The target was the ribonuclease P protein component from Planctomycetota.

Target sequence: MRLYLRKKQRIVKERDFKTIFAHKCFVSNKMMRLYAAGNGLDFPRFGISISRKCGPAVVRNRLKRLAREAFRLNQHDLPAGRDYLLILTARKPINKEWSTSVMKYHTFESHFLKLVEVLSKKPCFQIDCQEQKTGPENH

Starting nanobody binder, numbered sequentially along the chain: QVQLQESGGGLVQAGGSLRLSCAASGSTSSIDQMGWYRQAPGKQRELVAVIVAGRIFYADSVKGRFTISRDNAKNTVYLQMDSLRPEDTAVYYCNAGVAGESNPDYWGQGTQVTVSS

Folding the sequences together gives this model.
């Protein structure tokens, strides 16, 4: 089982973000919002966007690494055929300057996986799952 | 919780311009996304423009003609619409996403934009 994040599994094209925002299938908690939209592929893709209000660059880069690691380590347990976009929000500072290590990986992972669980039960998500095609695309 | 009020719609000739405004009131400190969607008669609501985490996205049909901006001090988002076409005729809806809510979607009442030939 591969546990690395391939380049093709990253959402980088503006078109893909537009599709996600047009679909508007999401859930959120106090620190993060998770979108999903069907992608027509047989594997999941991941994107992340971090508000500048989340903190200085070193904090934002750490949060970005935590998010990519959470996806990378759990990718085979995520429903396939969807793009997942994680937005980190600044409702409250995730840490103060003095408390730069407040969010540990396992805490972040727990929040991420809970959002995936809730999102996977929404009708907008389950419709995508039922519509996923695995037809003959070798031509 | 959050109330959204659009303004600035109206009737304009093709090639003209309009500026839409959306003022947010209520618990606005938790808004982490704002944008514009539109719905033409008999069609589904579609994305026009959105600001999320400091990034701006436009539908392909409006890119280069429409500009979204935000005044954080007034909790107001704007849509400057230039080079308008009859196909831009629709009800334009402001939308806000609120952090910390399970299903936090707020919509304005909509403002009509009509572009005549």

All structures and changes in binding described here were predicted by computation, and none was measured.

Trial 1 made two edits in the binder's CDR3: V to T at position 98 and D to H at position 105. V98 had grazed target S28 and R33, while D105 formed a salt bridge with target K24. Predicted affinity was lower than for the starting design, and no reliable bound structure emerged. Losing the negative charge beside K24 may have contributed, but the two edits could not be separated.

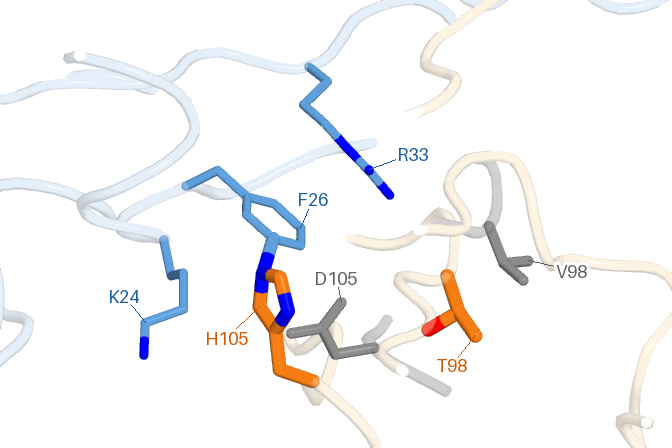
V to T at position 98 and D to H at position 105 near target K24, F26 and R33, with old side chains in gray, new ones in orange and target residues in blue. These views use one predicted model apiece and draw its polar contacts as dashes; the text goes by what most predictions agree on, which may be fewer bonds.

Trial 2 changed V to D at position 98, the CDR3 site in light contact with target S28 and R33. The variant underperformed the starting design in silico, and its placement was uncertain. Despite the nearby arginine, this site may suit a nonpolar side chain better than a polar one.

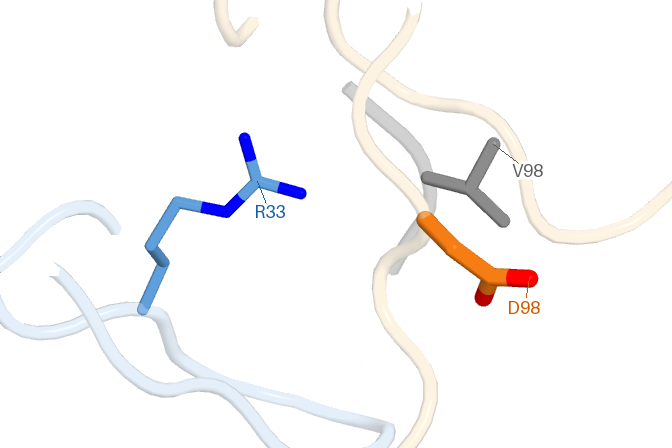
V to D at position 98, with target R33.

Trial 3 changed V to R at position 52 in CDR2, where valine lay against target F21 and I87. Predicted binding was weaker, with no dependable binding mode. A long, charged side chain probably fit poorly on this hydrophobic patch.

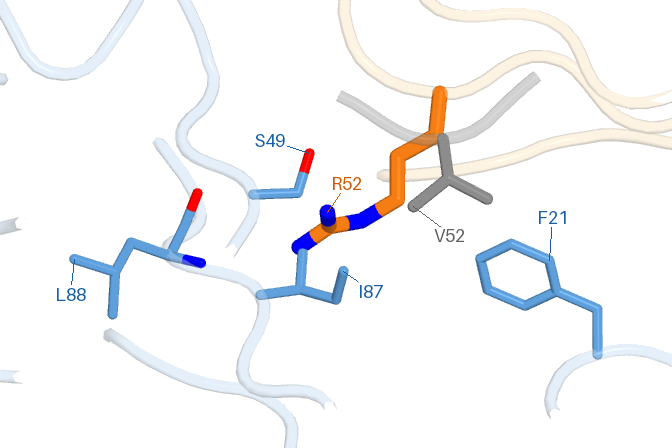
V to R at position 52, overlaid on the earlier design's pose, with target F21, S49, I87 and L88.

Trial 4 combined G to D at position 100 with N to D at position 103, both in CDR3. G100 had brushed target S28, and N103 had marginal contact with target F26 and K122. The pair was computed to be unfavorable. The complex could not be modelled with confidence, so it was unclear why added negative charge failed to help near basic target residues.

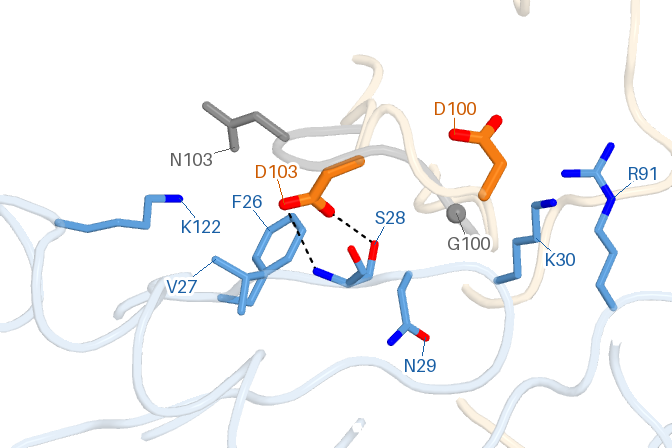
G to D at position 100 and N to D at position 103, with target F26, S28, K30, R91 and K122.

Trial 5 changed S to L at position 102 and P to W at position 104. Neither original CDR3 residue touched the target consistently. These edits were expected to reduce affinity and left the binder's position in doubt. Contacts did not explain the result, although adding bulk and removing a proline could have altered the loop's shape.

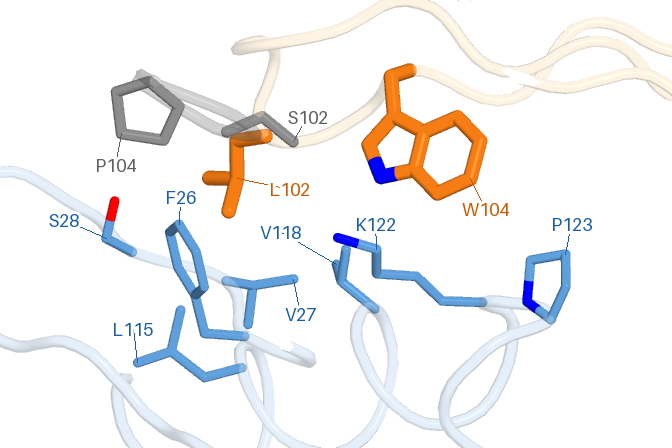
S to L at position 102 and P to W at position 104, with target F26, V27, L115, V118 and K122.

Trial 6 changed D to N at position 32 in CDR1. The aspartate had rested against target R33 and formed a salt bridge with it. Predicted affinity was lower, and no convincing complex was obtained. Asparagine kept the shape but not the charge, and may have offered nothing in this design to replace the ion pair.

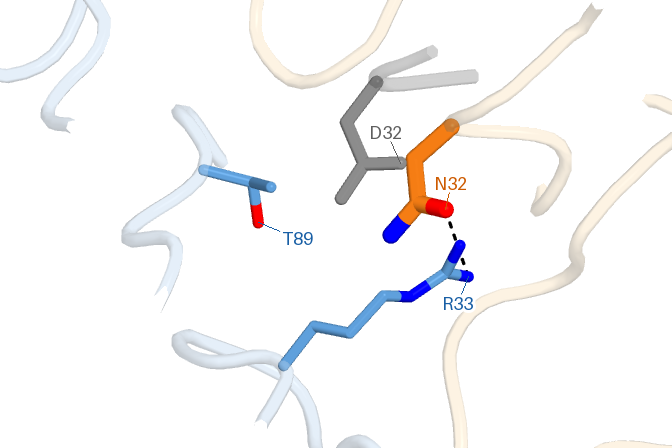
D to N at position 32, with target R33 and T89.

Trial 7 paired E to P at position 101 with S to Y at position 102 in CDR3. E101 had only skimmed target S28, and S102 had no lasting contact. The variant underperformed in silico and lacked a well-defined pose. Proline might have constrained the loop, or tyrosine might have crowded it, but neither edit was tested alone.

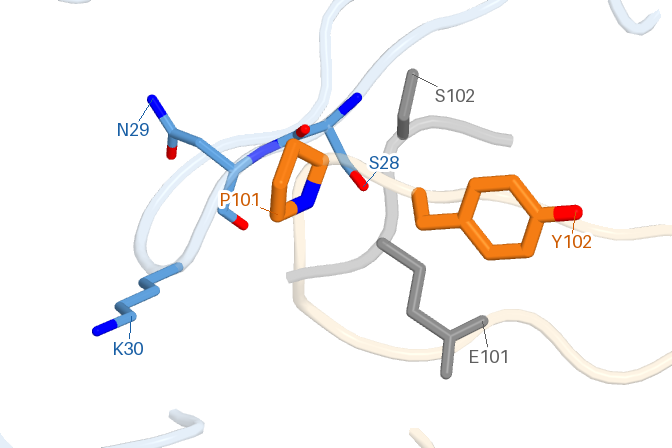
E to P at position 101 and S to Y at position 102, overlaid on the earlier design's pose, with target S28, N29 and K30.

Trial 8 changed Q to Y at position 33 in CDR1 and F to S at position 57 in CDR2. Q33 had hydrogen-bonded to target Y35, and F57 had packed against target F17 and F21. Predicted binding was weaker, and the docking was uncertain. Loss of either the hydrogen bond or the aromatic packing could have been responsible. The starting sequence remained the best design so far.

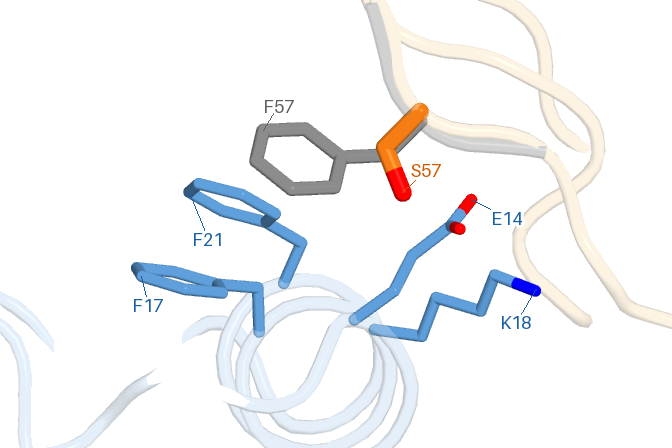
F to S at position 57, overlaid on the earlier design's pose, with target E14, F17, K18 and F21.

Trial 9 changed G to I at position 97 in CDR3, where glycine had made only faint contact with target R33. Predicted affinity was much higher, and the edit was carried forward. I97 packed against target F26 and R33, and the binder shifted on the target. Binder D32 gained a hydrogen bond to target T89, while binder L47 and V52 lost their packing on target K18 and I87, respectively. The branched hydrophobic side chain likely filled space that glycine had left empty, beside the phenylalanine ring and the arginine's aliphatic stem.

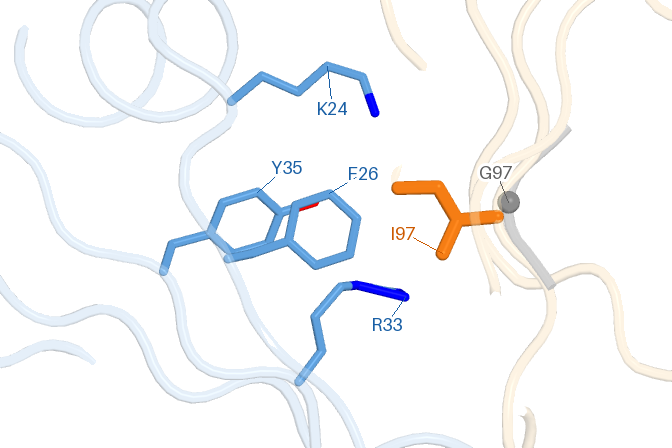
G to I at position 97, with target K24, F26, R33 and Y35.

Trial 10 changed A to N at position 53 in CDR2. In the shifted pose, alanine made little more than glancing contact with target S49. The variant outperformed the best design so far in silico and replaced it. N53 hydrogen-bonded to both the side chain and the backbone of S49 and packed on target S51. The amide, able to donate and accept hydrogen bonds, probably satisfied polar groups on this strand that a methyl group could not. A close approach of like charges between binder K63 and target K18 also disappeared.

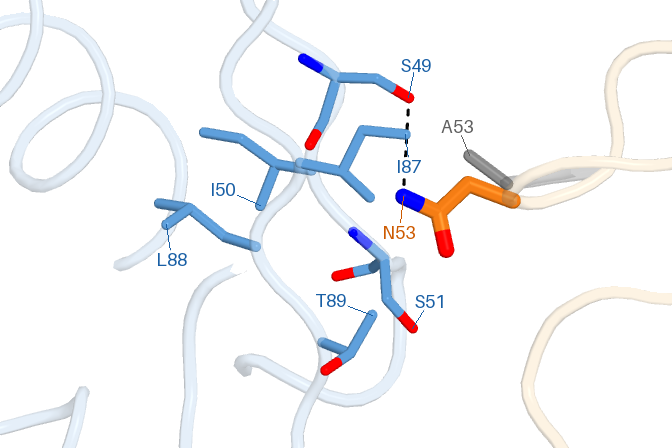
A to N at position 53, with target S49, I50, S51 and I87.

Trial 11 changed G to T at position 100, a CDR3 site now loosely adjoining target N29, K30 and R91. Predicted affinity was essentially unchanged, and the edit was not kept. T100 only brushed K30 and R91, so it apparently fit without adding a useful interaction.

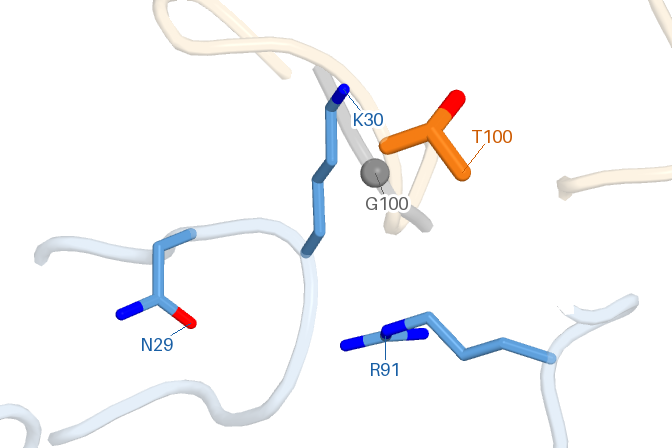
G to T at position 100, with target N29, K30 and R91.

Trial 12 combined D to T at position 32 with G to T at position 100. D32 had held the salt bridge to target R33 and had both packed on and hydrogen-bonded to target T89, while G100 lay at the fringe of target N29, K30 and R91. Together the edits were computed to be favorable, and both were carried forward. T32 hydrogen-bonded to R33 and still packed on T89. The backbone of T100 hydrogen-bonded to target S28, and binder A99 and E101 gained packing on target K30 and N29, respectively.

Because threonine at position 100 had been neutral alone, the gain probably came from T32 or from the two acting together. A negative charge at position 32 was evidently dispensable here. Threonine's compact, branched shape may have suited the site better than asparagine did, although asparagine was tried in an earlier design.

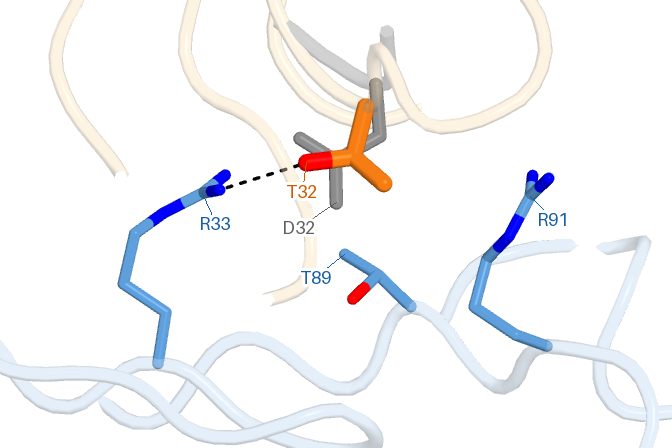
D to T at position 32, with target R33, T89 and R91.

Trial 13 changed S to W at position 29 in CDR1 and F to N at position 57 in CDR2. The backbone of S29 had hydrogen-bonded to target R91, and F57 had lain against target E14, F17, K18 and F21. Predicted binding was much weaker than for the best design so far, with no trustworthy bound structure. As in trial 8, a small polar residue had replaced the ring covering the target helix, which suggested that this packing mattered. The bulky W29 could also have been responsible.

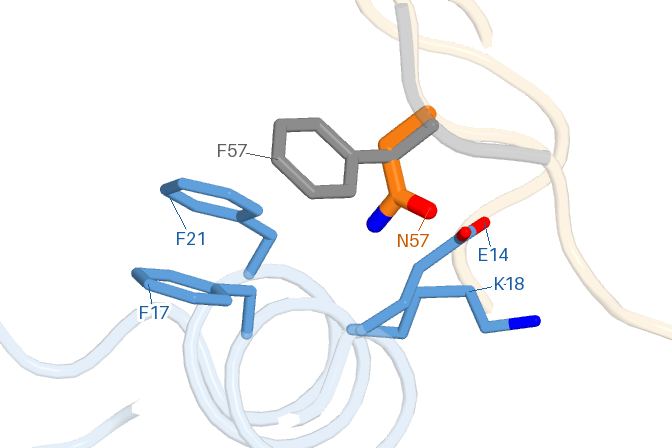
F to N at position 57, overlaid on the earlier design's pose, with target E14, F17, K18 and F21.

Trial 14 changed N to H at position 95 in CDR3, where asparagine hydrogen-bonded to target K24. The edit was expected to reduce affinity sharply. H95 kept only slight contact with K24, and binder A99 lost its packing on target K30, although binder V52 regained target I87. The larger, rigid ring probably could not place an acceptor where the amide had met the lysine.

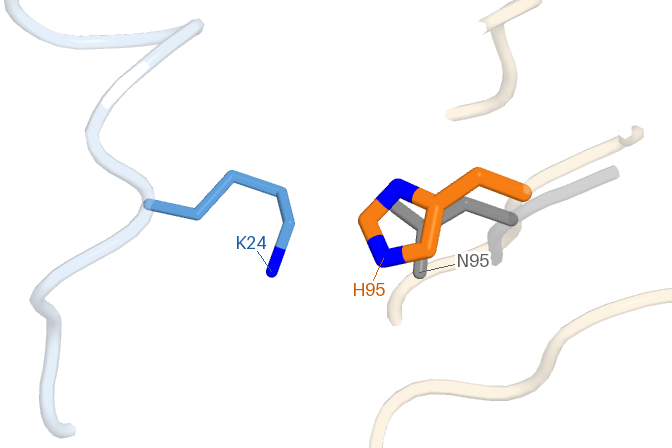
N to H at position 95, with target K24.

Trial 15 changed V to M at position 50 in CDR2, where valine packed on target F21. Predicted affinity was lower than for the best design so far. M50 still packed on F21, and binder V52 gained contact with target I87, so the contacts did not account for the decline. The longer, more flexible side chain may have fit less snugly.

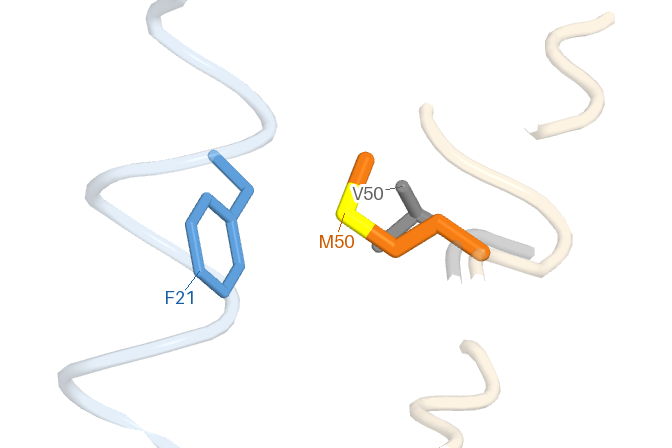
V to M at position 50, with target F21.

The best design overall came from trial 12 and carried D to T at position 32, A to N at position 53, G to I at position 97 and G to T at position 100. Its predicted binding was much stronger than that of the starting design, and its interface was modelled with confidence.

Final binder sequence: QVQLQESGGGLVQAGGSLRLSCAASGSTSSITQMGWYRQAPGKQRELVAVIVNGRIFYADSVKGRFTISRDNAKNTVYLQMDSLRPEDTAVYYCNAIVATESNPDYWGQGTQVTVSS

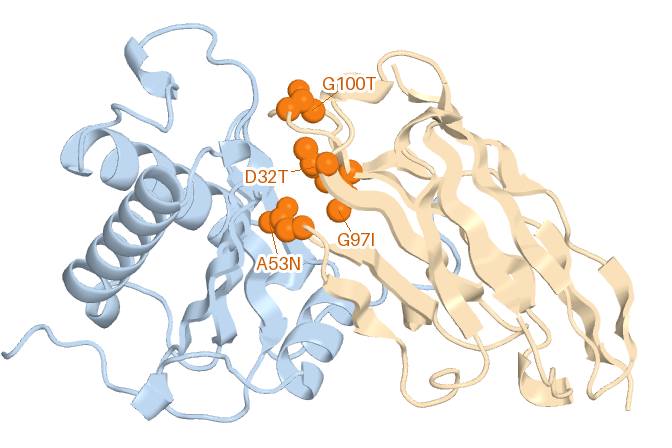
The whole final complex, with the target in pale blue, the binder in pale orange and the side chains that differ from the start as orange spheres.

Against this target, the predictions favored a branched hydrophobic residue at binder position 97, packed on target F26 and R33. They also favored valines at positions 50 and 52 against target F21 and, less certainly, an aromatic ring at position 57 over target F17 and F21. The preferred polar residues were compact: asparagine at 53 for target S49, asparagine at 95 for target K24, and threonine at 32 for target R33 and T89, tested alongside threonine at 100. The modelled interface also retained binder Q33 bonded to target Y35, and salt bridges from binder D105, D60 and K63 to target K24, K18 and E14, respectively, though none was tested in isolation.

The predictions argued against longer side chains at positions 50 and 52, histidine at 95, aspartate at 98 and, in the starting design, asparagine at 32. Paired edits that put bulky or acidic residues into positions 100 to 104 were also disfavored. Although the target surface was rich in lysine and arginine, the computed gains came with closer packing and well-placed hydrogen bonds, and none came with added charge.